Designing a minibinder for a Patescibacteria haloacid dehalogenase

The target is a haloacid dehalogenase from the Patescibacteria group.

Target sequence: MKRPRVFAQIQKKYQAQSQARRELIARSNEALSKSKRAIFSLHRNDLKEAAEHLAHAAKQFDSVEKTIRVIPELKEEGSYHAALEEYAEARLFEGYLTTKKIVTLESRANEPSVYLAGLCDATGEMVRYATRQVTLGHPEVVSEVQDVVAMIIEFLLDLDLTGYLRNKFDQAKKNLSHLEQMTYDLAIRRRDGI

Starting binder: MTREEKIRYIERAYKRFLRRMRRELRRRRRRRSDSDDGSSSDSTRRFIRRARRTANALKILLYFIKRADPEDFEWYADEFLAALNQ

The predicted pose of the binder on its target:
Amino acid sequence: MKRPRVFAQIQKKYQAQSQARRELIARSNEALSKSKRAIFSLHRNDLKEAAEHLAHAAKQFDSVEKTIRVIPELKEEGSYHAALEEYAEARLFEGYLTTKKIVTLESRANEPSVYLAGLCDATGEMVRYATRQVTLGHPEVVSEVQDVVAMIIEFLLDLDLTGYLRNKFDQAKKNLSHLEQMTYDLAIRRRDGI
Amino acid sequence: MTREEKIRYIERAYKRFLRRMRRELRRRRRRRSDSDDGSSSDSTRRFIRRARRTANALKILLYFIKRADPEDFEWYADEFLAALNQ
């Protein structure tokens, strides 16, 4: 009994899609890794190194997006979404460090769930930035960061977030509370001794 | 070194820092009391400002060290130790 010709056709298509999926996951993980390295470089004020890491991540996303145009189902891969979120976080943090404002991102990072997750996570990086500025003798930065994070929280309140994004938002609210505590502690310490 | 052990180490380092700063302040106040020199008074004011700034930074970092998620813990701990050794 001979196999139907359609069996070989299905096998070939399935194997091509499986290979594309594995490659997309690998490139997404590389983009995630480079985005994390960029955030590390940003905290060390190495903007050039951070930009190089983010450019590398963008090249990985360019390749992944070509694959998704051919196999749209791959857009739903968790590793791809996680990499986009970290990239958005890194780009928002970079934008804040260079402009002191929340910047517009390229279209890949402006999908609402990606942008909002990245925005929430960027508040954590902004708290770390504020703590480092205190160690460098710039405690006034705490109130500057607090003002921007408070604006972000006010915006997120308007969205009535649920699920995954609500968890991210709850963490961002804690970050605002941390900035408020820092501001209070710094005010009290001006009057107290060692 | 476990996270809990590192936190205890950092807490002890913070207490040692505060003790060192208090000893140095007492030493500067004794020297100022024995001297009618305005330069000594300016030096003491600068010391107090620098010591207070460092102490505030260390306390804030310790707050986060005790509360940070595992991914942030090492960053705050490293910042603490760097600030301590300034």

Nothing here was measured: all structures and binding effects are computed predictions.

Q: The first variant changes the binder's Arg52 to His and Phe64 to Tyr. Arg52 grazes the target near Arg189 and Gly193, while Phe64 rests against the target's Val127, Thr131, His178 and Met182. What do these edits do to predicted binding?

A: They weaken it, and no reliable pose emerges. Tyrosine's hydroxyl may sit poorly in a largely nonpolar patch, though His52 could also be responsible. The starting design stays.

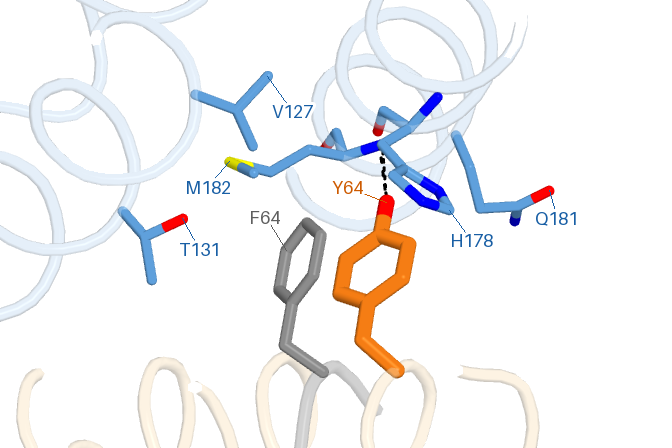
Phe64 to Tyr near the target's Val127, His178 and Met182, with the old side chain gray, the new one orange and target residues blue. Here and below, any dashes link polar atoms that lie close in one sampled model; the text goes by what most predictions agree on, which may be fewer bonds.

Q: Neither Ile48 nor Ala55, on the binder's second helix, touches the target consistently. Which direction does predicted binding move with Ile48 to Leu and Ala55 to Arg?

A: Upward, making this the best design so far. Both new residues touch the target's Ile194, and Arg55 hydrogen bonds to the backbone of Asp192 and Gly193. Together they probably help hold this target loop.

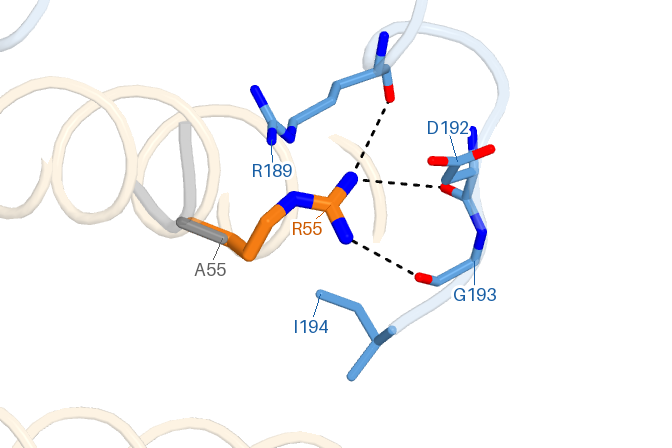
Ala55 to Arg beside the target's Asp192, Gly193 and Ile194.

Q: Ile60 lies against the target's Met182 and Leu186, Tyr63 hydrogen bonds to its His178, and Glu79 forms a salt bridge with its Arg132. What verdict would you give Ile60 to Phe, Tyr63 to Gly and Glu79 to Trp?

A: Very unfavourable; predicted binding falls sharply, with no dependable pose. Phenylalanine may crowd its site, glycine gives up the ring and can loosen a helix, and tryptophan cannot pair with a charge. Any could contribute.

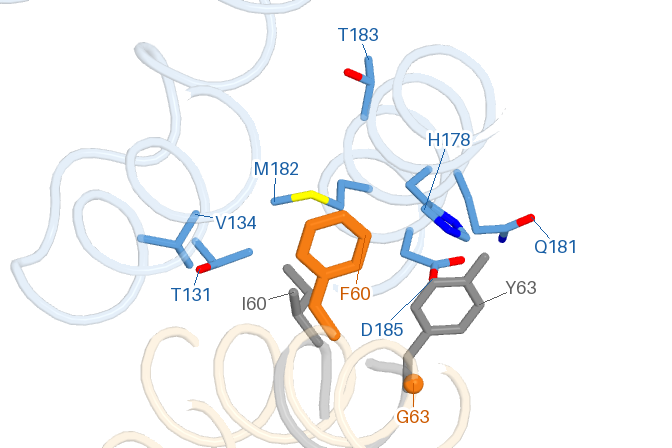
Ile60 to Phe and Tyr63 to Gly, overlaid on the earlier pose near the target's Val134, His178 and Met182.

Q: Ile60 still meets the target's Met182 and Leu186. What does Ile60 to Val, on its own, do to predicted binding?

A: It strengthens it, and the edit is kept. The binder shifts, and Val60 touches the target's Thr131 and Val134 as well as Met182 and Leu186. Valine is one carbon smaller, which probably lets the helix settle more snugly on this hydrophobic surface.

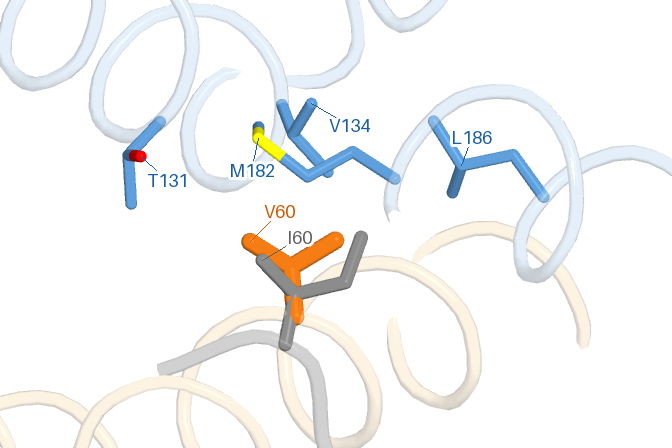
Ile60 to Val among the target's Thr131, Val134, Met182 and Leu186.

Q: Arg52 now hydrogen bonds to the target's Gly193 backbone and sits near its Arg189. Phe64 touches the target's Val127, His178 and Met182, and Asn85 has no regular partner. Which direction does predicted binding move with Arg52 to Gln, Phe64 to Met and Asn85 to Ala?

A: Upward, and all three edits carry forward. Gln52 hydrogen bonds to the target's Ile194 backbone, Met64 keeps the ring's partners, and Ala85 stays out of contact. Relief of charge repulsion or methionine's flexible fit could explain the gain.

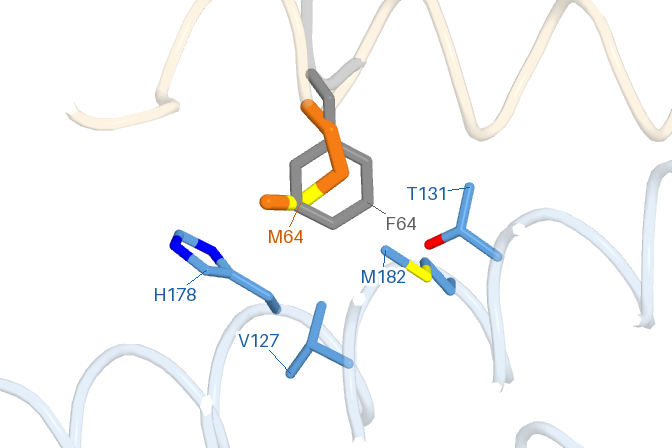
Phe64 to Met against the target's Val127, His178 and Met182.

Q: Leu61 covers the target's Thr131 and Thr135, Tyr63 hydrogen bonds to its His178 and touches Gln181 and Met182, and Asp72 pairs with its Arg128. What verdict would you give Leu61 to Thr, Tyr63 to Ser and Asp72 to Phe?

A: Strongly unfavourable; predicted binding drops steeply and the pose is uncertain. Two large side chains become small and polar while a salt bridge partner disappears, so the cause may be shared.

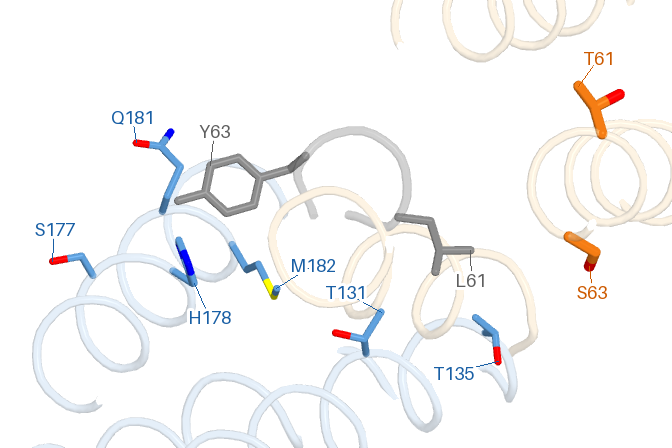
Tyr63 to Ser and Leu61 to Thr, placed on the earlier pose near the target's Thr131, Thr135 and His178.

Q: Arg53 only brushes the target's Gly137, while Tyr63 both leans on and hydrogen bonds to its His178. What do Arg53 to Asp and Tyr63 to Phe do to predicted binding?

A: They weaken it and are dropped. Phe63 still touches the target's His178, Gln181 and Met182 but cannot form the hydrogen bond, and Asp53 has no lasting contact. The missing hydroxyl is a plausible cause, although the charge reversal at 53 may also matter.

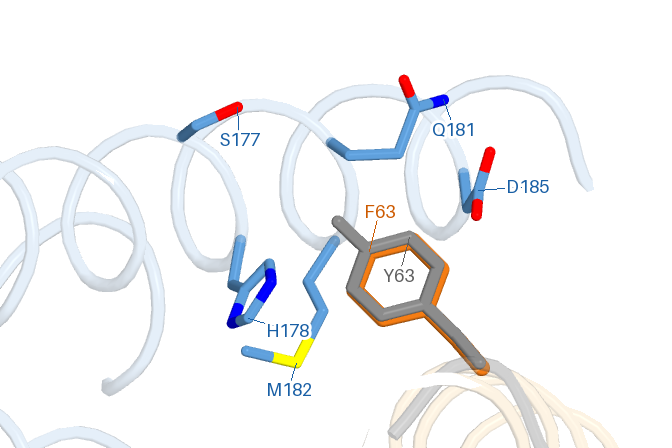
Tyr63 to Phe beside the target's His178, Gln181 and Met182.

Q: Val60 sits against the target's Val134, Met182 and Leu186, and Met64 against its Val127, His178 and Met182. Which direction does predicted binding move with Val60 to Lys and Met64 to Thr?

A: Steeply downward, with no credible pose. Burying lysine's charge among hydrophobic residues is likely costly, and threonine may be too short and polar to replace methionine.

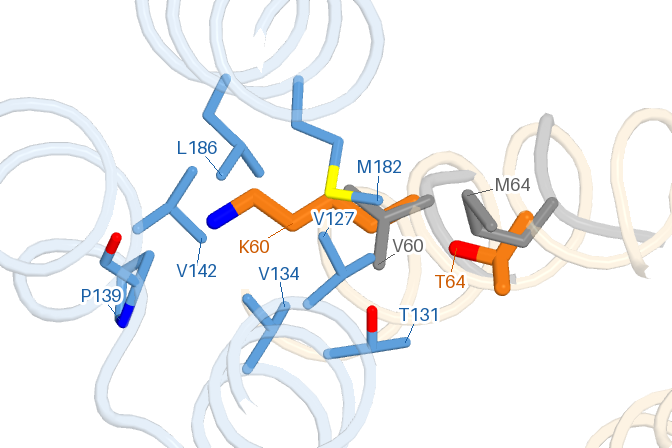
Val60 to Lys and Met64 to Thr, superimposed on the earlier pose near the target's Val127, Val134, Met182 and Leu186.

Q: Asn56 rests on the target's Leu186. What verdict would you give Asn56 to Asp?

A: Neutral; predicted binding is essentially flat, so Asn56 stays. Aspartate has nearly the same shape and keeps the Leu186 contact, suggesting that this site tolerates a negative charge.

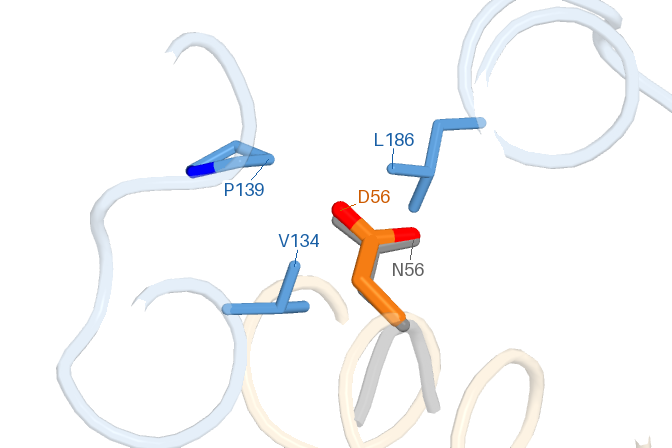
Asn56 to Asp near the target's Val134, Pro139 and Leu186.

Q: Val60 touches the target's Val134, Met182 and Leu186, and Tyr76, on the binder's third helix, touches the target's Thr131. What do Val60 to Leu and Tyr76 to Glu do to predicted binding?

A: They weaken it greatly, leaving no trustworthy pose. Leucine is hydrophobic but longer than valine, and the earlier gain on shrinking isoleucine suggests space is tight. Replacing the Tyr76 ring with a charge could be just as damaging.

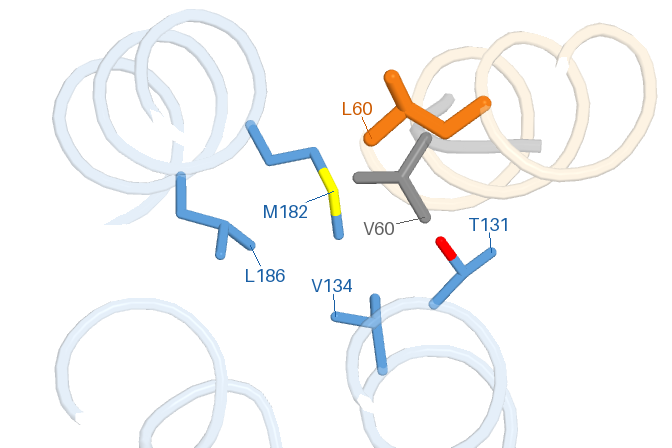
Val60 to Leu among the target's Thr131, Val134, Met182 and Leu186.

Q: Met21, on the binder's first helix, touches the target's Ile194, and Arg67 touches the target's His178. Which direction does predicted binding move with Met21 to Ala and Arg67 to His?

A: Upward, and this becomes the best design so far. Both new residues only skim their old partners. The binder's Arg22 now lies against the target's Ile194 and hydrogen bonds to its backbone, while Gln52 lets go of it. Alanine may make room for this rearrangement, but the contacts do not clearly explain the gain.

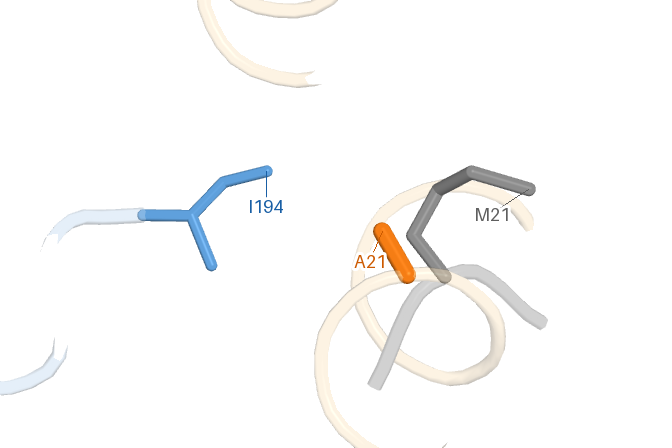
Met21 to Ala beside the target's Ile194.

Q: Arg8 has no steady target contact, Arg53 grazes the target's Gly137, and Asn56 touches its Leu186. What verdict would you give Arg8 to Glu, Arg53 to Leu and Asn56 to Asp?

A: Neutral; predicted binding hardly changes, and none is kept. Glu8 stays out of contact, Leu53 settles on the target's Gly137, and Asp56 forms a salt bridge with its Arg189. The binder's Lys59 loses a hydrogen bond to the target's Asp185 backbone, perhaps offsetting these additions.

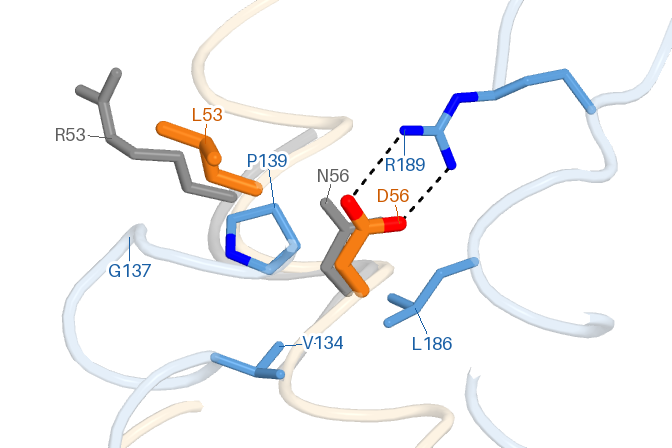
Asn56 to Asp and Arg53 to Leu near the target's Gly137, Leu186 and Arg189.

Q: Lys59 lies against the target's Asp185 and hydrogen bonds to its backbone. What does Lys59 to His do to predicted binding?

A: Nothing notable; it holds steady and Lys59 remains. His59 touches and hydrogen bonds to the target's Asp185 and Arg189, apparently trading one workable polar arrangement for another.

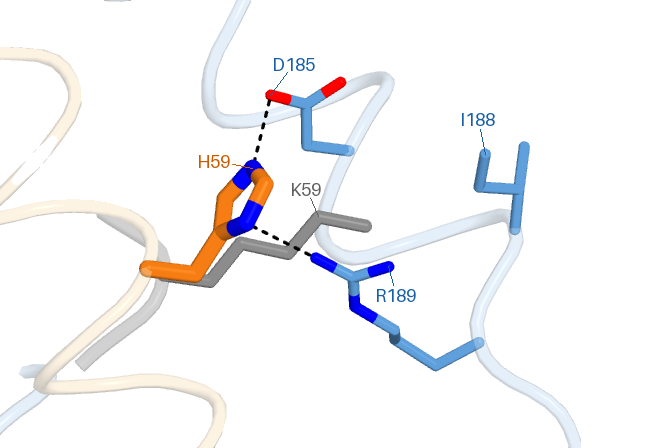
Lys59 to His beside the target's Asp185 and Arg189.

Q: Leu25 skims the target's Asp192 and Ile194, Arg55 touches its Ile194, and Ala57 sits on its Thr135. Which direction does predicted binding move with Leu25 to Phe, Arg55 to Gln and Ala57 to Gln?

A: Far downward. Gln55 and Gln57 hydrogen bond to the target's backbone at Ile194 and Thr135 respectively, but Phe25 makes no stable contact and the binder's Arg22 loses Ile194. Added bulk at 25 or 57 may disturb the fit, though the contacts hardly account for so large a loss.

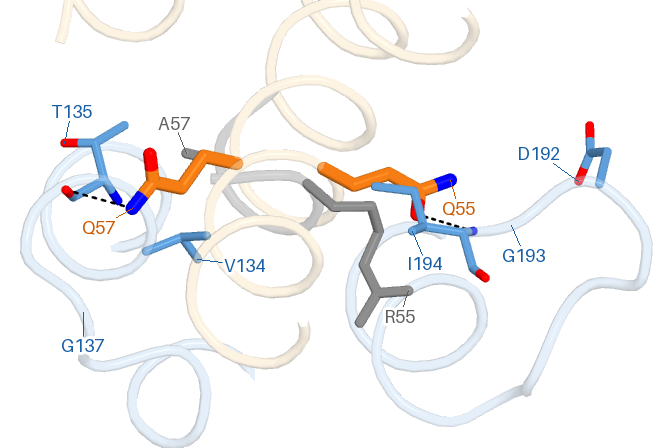
Arg55 to Gln and Ala57 to Gln near the target's Val134, Thr135, Gly193 and Ile194.

Q: Arg53 makes only glancing contact with the target's Gly137. What verdict would you give Arg53 to Leu alone?

A: Neutral; predicted binding stays about level, and the edit is not kept. Leu53 makes fuller contact with Gly137, but a glycine probably offers too little surface to reward it.

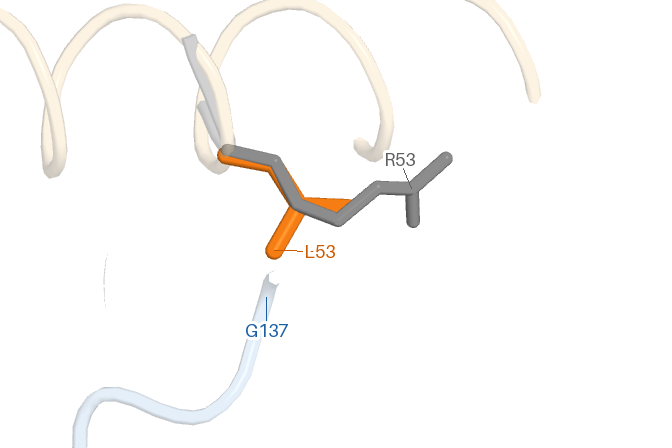
Arg53 to Leu next to the target's Gly137.

Q: Asn56 touches the target's Leu186, Ala57 touches its Thr135, and Gln86, at the binder's end, has no regular partner. What do Asn56 to Asp, Ala57 to Gly and Gln86 to Arg do to predicted binding?

A: Very little, so the best design so far stands. Asp56 keeps the target's Leu186, Gly57 just brushes its Val134 and Thr135, and Arg86 hydrogen bonds to Thr135. Small gains and losses may cancel.

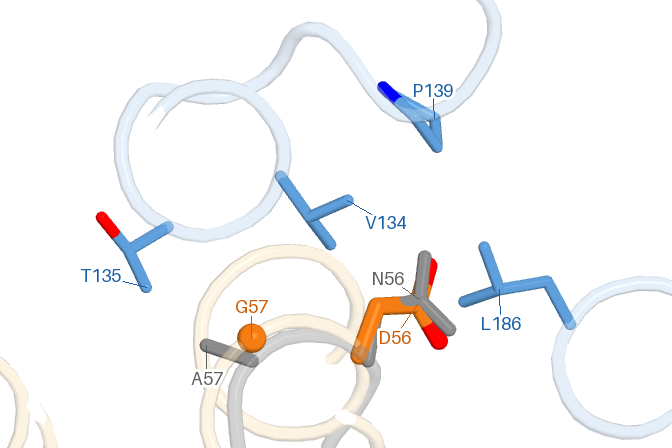
Asn56 to Asp and Ala57 to Gly near the target's Val134, Thr135 and Leu186.

Q: Ser41 has no steady target contact, Arg55 touches the target's Ile194, and Met64 meets its Val127, His178 and Met182. Which direction does predicted binding move with Ser41 to Arg, Arg55 to Ser and Met64 to Gln?

A: Sharply downward. Arg41 finds no partner, Ser55 swaps the target's Ile194 for a hydrogen bond to Asp192, and Gln64 retains only Met182. Lost nonpolar contact at 55, 64 or both is the likely cause.

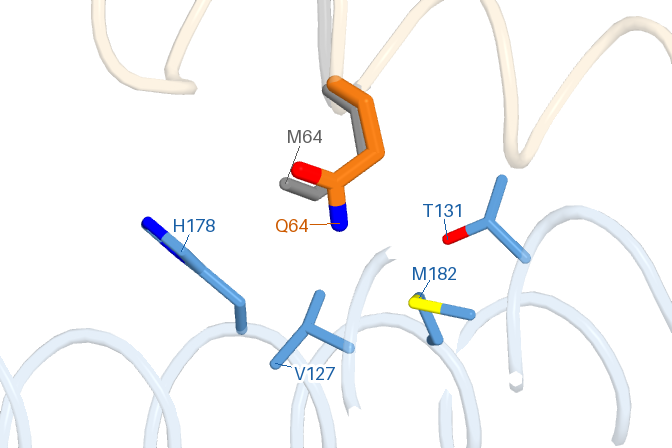
Met64 to Gln near the target's Val127, His178 and Met182.

The best design overall carries Met21 to Ala, Ile48 to Leu, Arg52 to Gln, Ala55 to Arg, Ile60 to Val, Phe64 to Met, Arg67 to His and Asn85 to Ala. It is predicted to bind far better than the start, with a confidently modelled interface.

Final binder: MTREEKIRYIERAYKRFLRRARRELRRRRRRRSDSDDGSSSDSTRRFLRRAQRTRNALKVLLYMIKHADPEDFEWYADEFLAALAQ

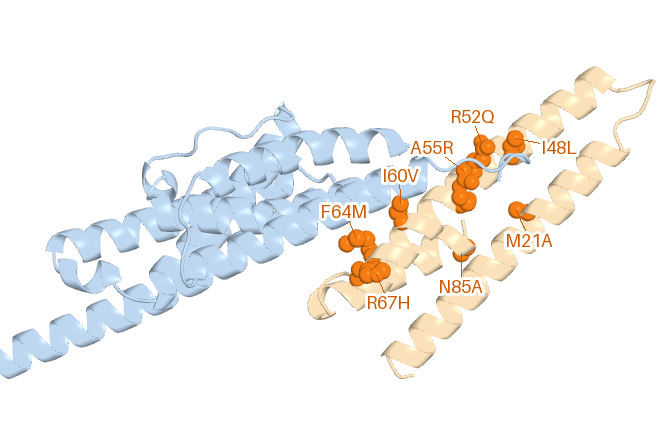
The whole final complex, with the target pale blue, the binder pale orange and side chains that differ from the start as orange spheres.

The predictions favor a hydrophobic centre on the binder's second helix: compact Val60 against the target's Val134, Met182 and Leu186, Leu61 over its Thr131 and Thr135, and flexible Met64 against its Val127, His178 and Met182. Alongside, Tyr63 offers the target's His178 both a ring and a hydroxyl. Of the edits kept, only valine at 60 is shown to help on its own.

Around that centre, the favored design pairs acidic Asp72 and Glu79 with the target's Arg128 and Arg132, and lays aromatic Trp75 and Tyr76 on its Arg128 and Thr131. The binder's Arg22, Arg29, Leu48, Gln52 and Arg55 hold the target's Asp192 to Ile194 loop through packing and backbone hydrogen bonds. Binder positions 53, 56 and 59 tolerate some change without predicted gain.

The predictions argue against residues larger than valine at 60, polar ones at 64, and giving up Tyr63 or Arg55, although most of these warnings come from combined edits. They also suggest that an extra hydrogen bond or salt bridge at the rim is not enough to improve a design.